# Substitutions in a minibinder against a YezG family protein

The target is a YezG family immunity protein from Pedobacter.

Target sequence: MDIINNLIEEIGQTVFDNVPVDDWSKILLEASVLSTYVELTVTYYVEEKIGKSFDPNYENAPEEKEVDNLLIQLRNEMYKLSPGKGAWYNVEMIVAESGDFEIKYDYDNRPNFEMEPEDDEFVIDNEEFPRDAEATPAWLKEILNK

Starting binder sequence: MIFENEYVTVEIITRPRKDGKPLIIIDIMLKDDKKRIRIVAEPEDFEETLERVKEFAREVLEENQ

The structures and binding effects described here may be plausible, but all are computed and none is measured.

## The binder's fourth strand and nearby loops

Problem: What follows from K18P in a binder loop and K35V in the fourth strand?

Solution: Affinity is expected to stay about the same, so the starting design remains the baseline. Binder Lys35 forms salt bridges with target Glu39 and Glu114, whereas valine only grazes Leu40, Thr41 and Glu114. Position 18 makes no lasting contact either way. The bridges appear dispensable in this setting.

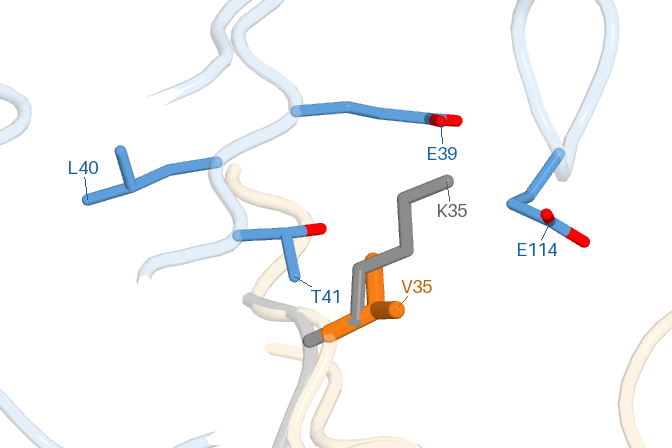
K35V is shown with target Glu39, Leu40, Thr41 and Glu114, with the old side chain gray, the new one orange and the target blue. The close-ups each come from a single predicted structure, whose polar contacts are dashed; the description keeps to bonds found in a majority of the models.

Problem: How do I37M and R38I, neighbors on that strand, compare?

Solution: They rank level with the baseline and are not kept. Binder Met37 retains isoleucine's contacts with target Tyr37 and Glu39 and adds Glu114 and Met115. Ile38 gives up arginine's salt bridges to target Glu63, Glu66 and Asp68, but still rests on Asp68 and pairs its backbone with Val38. Gain and loss may cancel.

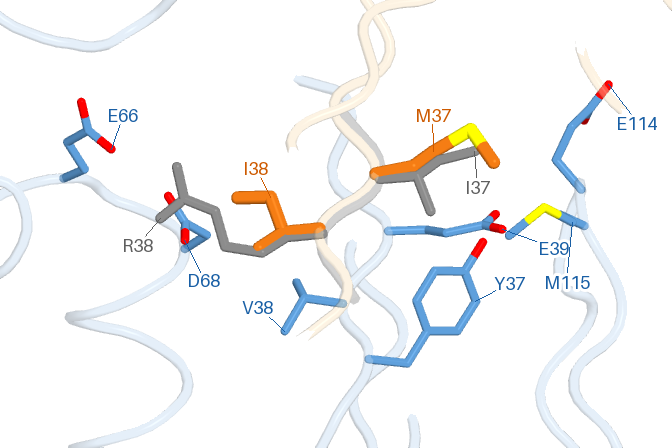
R38I and I37M appear with target Tyr37, Val38, Glu39, Glu66, Asp68, Glu114 and Met115.

Problem: What about L30P in a loop, with V40A in the fourth strand?

Solution: This candidate is predicted to bind far more weakly. In the baseline, binder Leu30 lies against target Glu114, while Val40 touches Thr36 and shares backbone hydrogen bonding with it. The candidate has no reliable placement. Proline could distort the loop, and alanine offers less surface, but the effects cannot be separated.

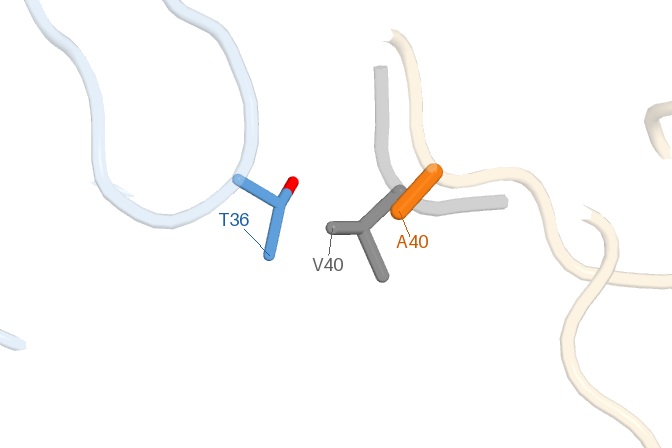
V40A is shown beside target Thr36.

## The binder's helix and the strands beside it

Problem: What happens with D33T in a loop and F56E in the helix?

Solution: The pair is expected to reduce affinity sharply. Binder Asp33 makes a backbone hydrogen bond to target Ser53, and Phe56 sits against Glu114 and Met115. The new complex is too uncertain to read, although placing a negative charge beside a glutamate and a methionine is plausibly unfavorable.

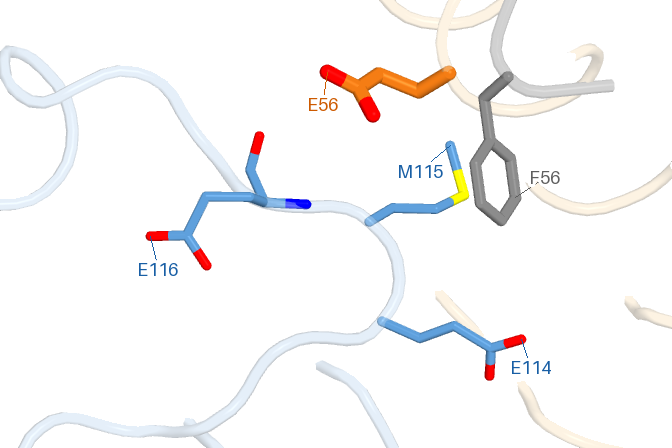
F56E is shown with target Glu114, Met115 and Glu116.

Problem: How do K34Q and R36L in the fourth strand fare with F56M?

Solution: They rank lower. Originally binder Lys34 contacts target Ser53 and Phe54, Arg36 pairs its backbone with Leu40, and Phe56 covers Glu114 and Met115. The candidate removes two positive charges facing an acidic target, along with an aromatic ring. With no dependable pose, any of these could matter.

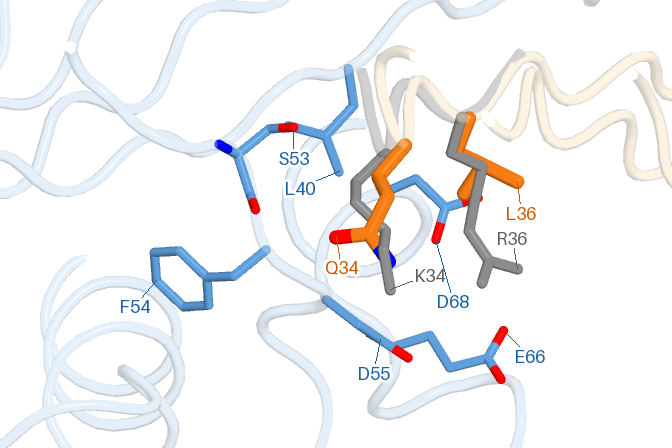
R36L and K34Q appear with target Leu40, Ser53, Phe54, Asp55, Glu66 and Asp68.

Problem: What do I25T in the third strand, D33E and F56L do together?

Solution: They are predicted to diminish binding. Binder Ile25 only brushes target Glu63, so the more substantial contacts at stake are Asp33 with Ser53 and Phe56 with Glu114 and Met115. Leucine stays hydrophobic but lacks the ring's flat face. The model cannot place this candidate with confidence.

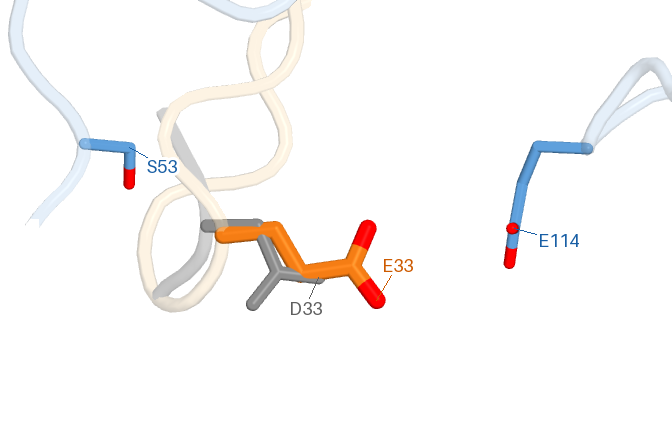
D33E is shown with target Ser53 and Glu114.

Problem: What comes of two helix substitutions, V53T and F56Y?

Solution: Weaker binding is predicted, again without a trustworthy pose. Binder Val53 and Phe56 both lie against target Met115, and each substitution introduces a hydroxyl group. That nonpolar contact may tolerate polarity poorly.

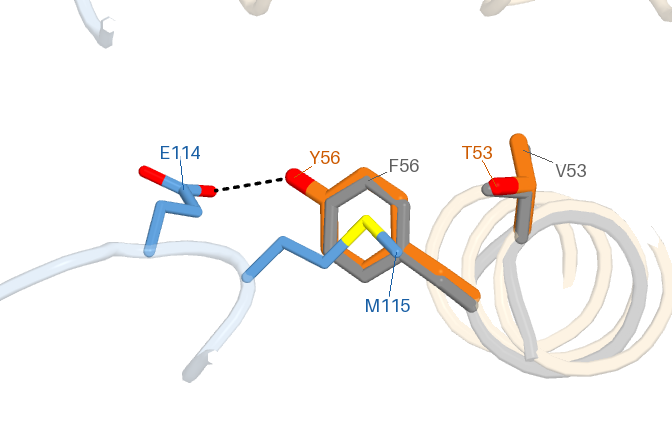
F56Y and V53T appear with target Glu114 and Met115.

Problem: And R15A, in the second strand, with F56L?

Solution: The candidate ranks lower, leaving the starting design as the baseline. Alanine cannot reproduce binder Arg15's salt bridge to target Glu63, and leucine replaces the ring over Glu114 and Met115. Its docking is uncertain, so the contribution of each is unknown.

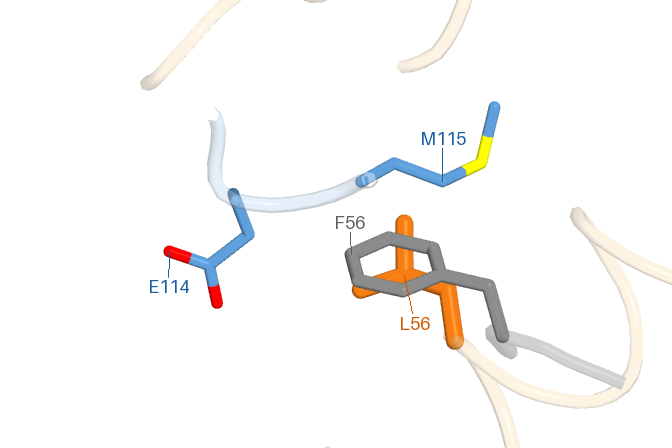
F56L is shown beside target Glu114 and Met115.

## Around target Ser53 and Glu63

Problem: What results from M29K in the third strand, D33T, and F46L in the helix?

Solution: The combination is expected to enhance affinity and becomes the baseline. Binder Lys29 just reaches target Asp55, where methionine had no steady partner. Thr33 preserves the backbone bond to Ser53, and position 46 stays out of contact. Elsewhere, binder Ile25 and Arg36 settle against target Glu63 and Leu40, respectively, though Arg38 loses two salt bridges and Asp27 nears the like-charged Glu66. A less negative binder may suit this acidic surface. Threonine at 33 is evidently tolerable here, which points toward F56E in the earlier pairing.

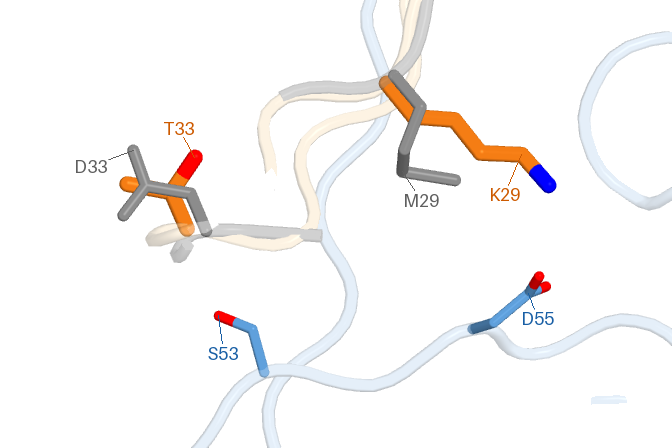
D33T and M29K appear with target Ser53 and Asp55.

Problem: On this baseline, what is the effect of R15K with F56L?

Solution: Binding is predicted to be much weaker. Binder Lys15 keeps the salt bridge to target Glu63 but loses arginine's packing there, while Leu56 still touches Glu114 and Met115. Binder Ile25 and Arg52 also lose packing, and the binder's own Glu63 approaches target Glu114. Preserving charge and hydrophobicity seems insufficient, perhaps because shape matters too.

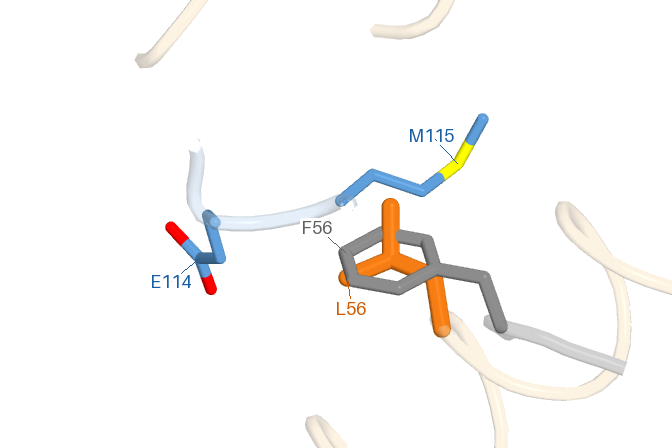
F56L is drawn with target Glu114 and Met115.

Problem: How does T14V in the second strand combine with K34L and K35L?

Solution: Predicted affinity is essentially unchanged, and the baseline stays. Binder position 14 has no stable contact, and Leu34 lies on target Ser53 and Phe54 as lysine did. Leu35 touches Glu39 and Glu114 without bridging their charges. Binder Arg36 also loses its bridge to target Glu66, and Ile39 leaves Met115, with no evident net cost.

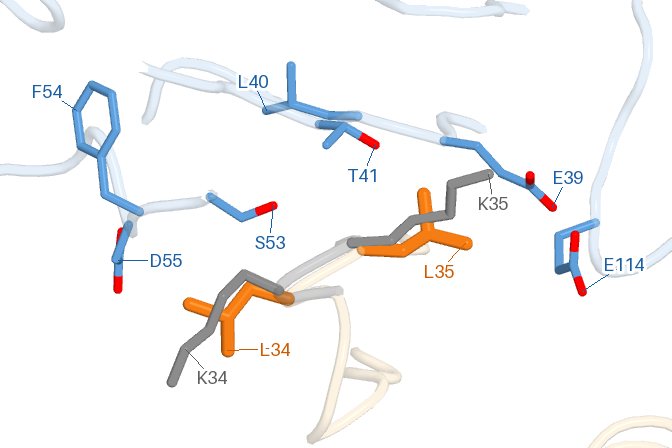
K35L and K34L appear with target Glu39, Leu40, Thr41, Ser53, Phe54, Asp55 and Glu114.

Problem: What about three strand substitutions, I25P, R36L and I39V?

Solution: They are expected to reduce affinity. Binder Leu36 keeps its backbone pairing with target Leu40 but forfeits arginine's salt bridges to Asp55, Glu66 and Asp68. Pro25 nearly loses Glu63, and Val39 retains Tyr37 but not Met115. New Met115 contacts from binder Ile28 and Ile37 apparently do not compensate. Proline may also disturb its strand.

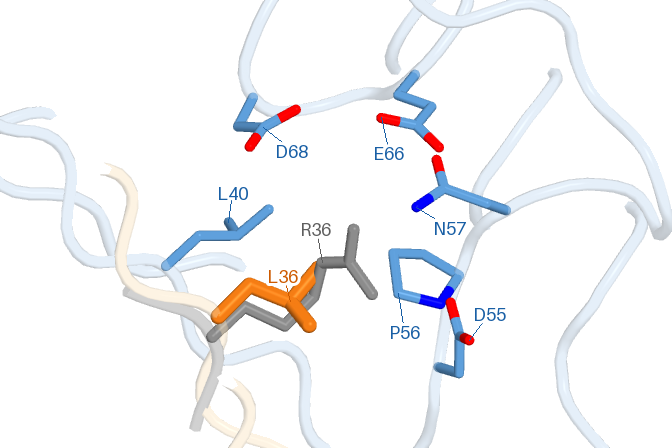
R36L is shown with target Leu40, Asp55, Pro56, Asn57, Glu66 and Asp68.

Problem: What if T14V and K34L are paired with I28V in the third strand?

Solution: This candidate is predicted to bind more tightly, and all three substitutions carry forward. Binder Leu34 holds the same target Ser53 and Phe54 contacts, Val14 has none, and Val28 loses a marginal touch on Met115. Binder Arg52 also stops packing against Glu118. These contacts do not explain the gain. The earlier level result suggests that it involves I28V, keeping Lys35, or both.

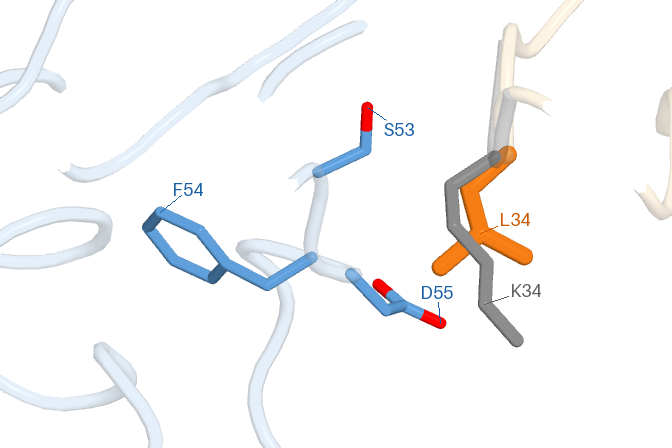
K34L is shown with target Ser53, Phe54 and Asp55.

## Around target Glu114 and Tyr37

Problem: What follows from two loop substitutions, K18P and L30K?

Solution: They are predicted to boost binding and join the baseline. Binder Lys30 lies against target Glu114 as leucine did, and adds a salt bridge. Lysine suits such a site because it carries a charge at the end of a hydrocarbon chain. Pro18 has no steady partner, and binder Ile39 loses target Met115. The bridge is the likelier cause, though it is not tested alone.

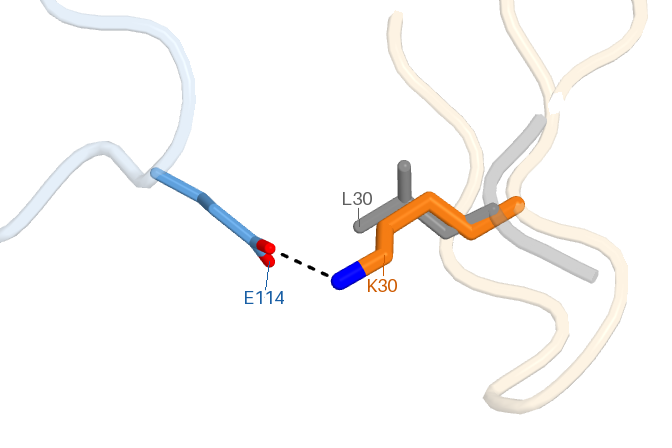
L30K is shown beside target Glu114.

Problem: How does K35L fare alongside I2K in the first strand?

Solution: The pair ranks lower. Binder Leu35 contacts target Thr41 and Glu114 but cannot bridge Glu39 and Glu114, and Arg36 loses its packing on Asp68. Position 2 remains out of contact. Because earlier candidates lose Lys35 without a net penalty, either its value depends on context or I2K affects the fold.

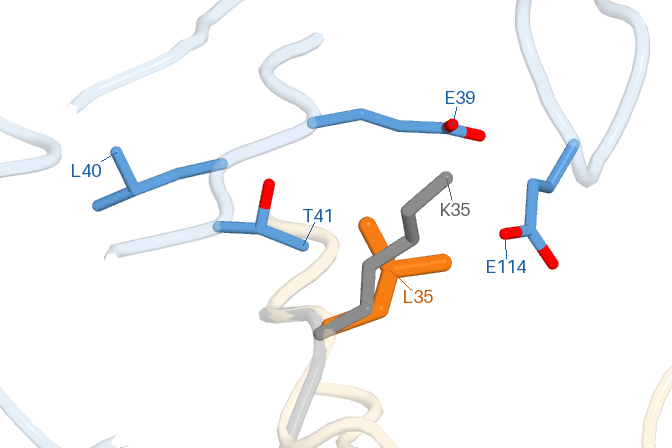
K35L appears with target Glu39, Leu40, Thr41 and Glu114.

Problem: What do R36L and I39K do with E48H in the helix?

Solution: Affinity is expected to fall. Binder Lys39 keeps target Tyr37 and bridges Glu121, while His48 replaces a like-charge approach to Glu118 with a hydrogen bond and packing. Binder Arg38 and Arg52 gain bridges too. However, Leu36 again surrenders the bridges to target Asp55, Glu66 and Asp68, and two contacts with Glu63 disappear. These losses may outweigh the gains.

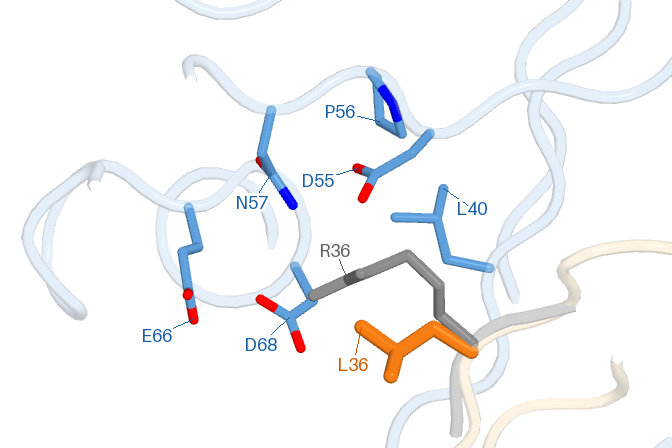
R36L is drawn with target Leu40, Asp55, Pro56, Asn57, Glu66 and Asp68.

Problem: What is the result of R15K, L34R and I39W?

Solution: This candidate ranks far lower. Binder Arg34 still contacts target Ser53 and Phe54, and Trp39 keeps Tyr37 while adding Met115 and a hydrogen bond to Glu121. Lys15 bridges Glu63 but loses arginine's packing there and its bridge to Glu64. Binder Ile25 and Lys35 also lose packing. Both R15K candidates drop steeply, suggesting that arginine's broad charged tip matters, though its partners could contribute.

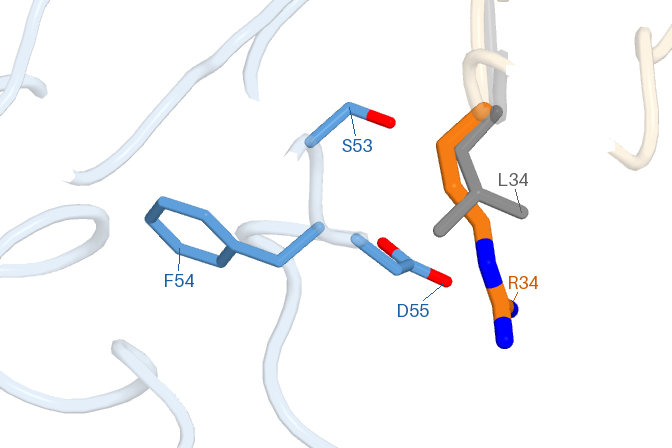
L34R is shown with target Ser53, Phe54 and Asp55.

## The binder's third strand and the acidic patches

Problem: What happens with P22F and D27L, both in the third strand?

Solution: They are expected to enhance affinity and are carried forward. Neither new residue touches the target steadily, but Leu27 removes a negative charge near target Glu66. Binder Arg15 moves its bridge from Glu63 to Glu66, while Arg17 bridges Glu63 and Leu23 replaces Ile25 against it. Binder Lys30 loses its packing on Glu114. Relieved repulsion plausibly allows this rearrangement, although P22F may help by changing the strand.

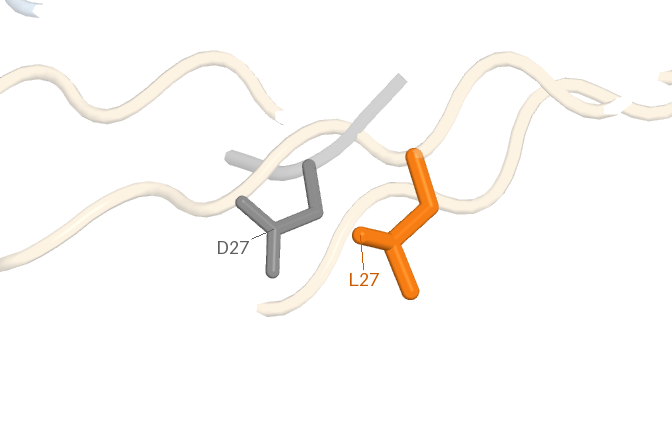
D27L is shown with the old binder laid onto the new pose and no target residue close enough to draw.

Problem: How do L23Y, K35Q and F56K compare with that baseline?

Solution: They are predicted to diminish binding. Binder Tyr23 stays on target Glu63, and Lys56 still touches Glu114 and Met115, though without an aromatic ring. Gln35 trades two salt bridges for a hydrogen bond to Glu39. Binder Arg17 loses its bridge, and Ile37 shifts from target Tyr37 toward Met115. Weaker charge pairing and poorer packing could both contribute.

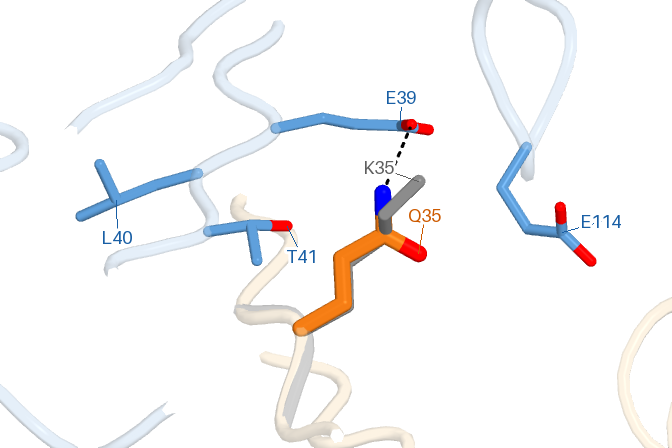
K35Q appears with target Glu39, Leu40, Thr41 and Glu114.

## What the target wants

The best design carries T14V, K18P, P22F, D27L, I28V, M29K, L30K, D33T, K34L and F46L. It is predicted to bind far more tightly than the starting design, with a confidently modelled interface.

Final binder sequence: MIFENEYVTVEIIVRPRPDGKFLIIILVKKKDTLKRIRIVAEPEDLEETLERVKEFAREVLEENQ

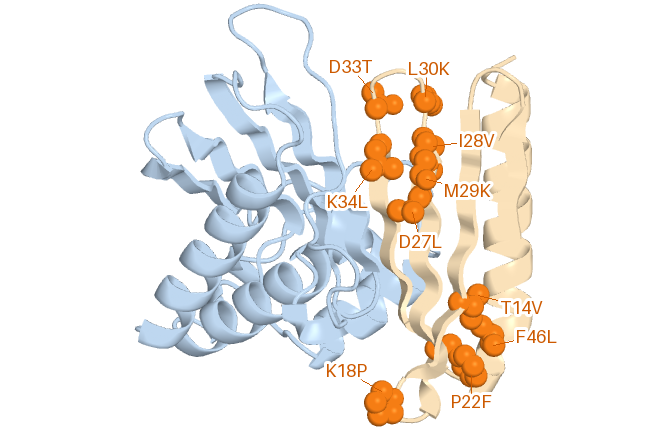
The whole final complex shows the target in pale blue, the binder in pale orange and the side chains that differ from the start as orange spheres.

The predictions favor a binder strand whose positions 36, 38 and 40 pair through the backbone with target Leu40, Val38 and Thr36. Beside it, they favor nonpolar side chains: Leu34 on target Phe54, Ile37 and Ile39 on Tyr37, and Val53 and Phe56 on Met115. Every candidate replacing Phe56 ranks lower, although each also carries other substitutions.

Around the target's Glu63, Glu66 and Asp68, the predictions favor arginine, especially at binder positions 15 and 36, with Arg17 adding a bridge. Lysine at 30 and 35 suits the region around target Glu114, though the charges at 35 and 38 are sometimes replaceable.

They disfavor an acidic side chain at binder position 27, polar residues against target Met115, and lysine as a stand-in for Arg15. They also caution against giving up Arg36's salt bridges for new contacts elsewhere.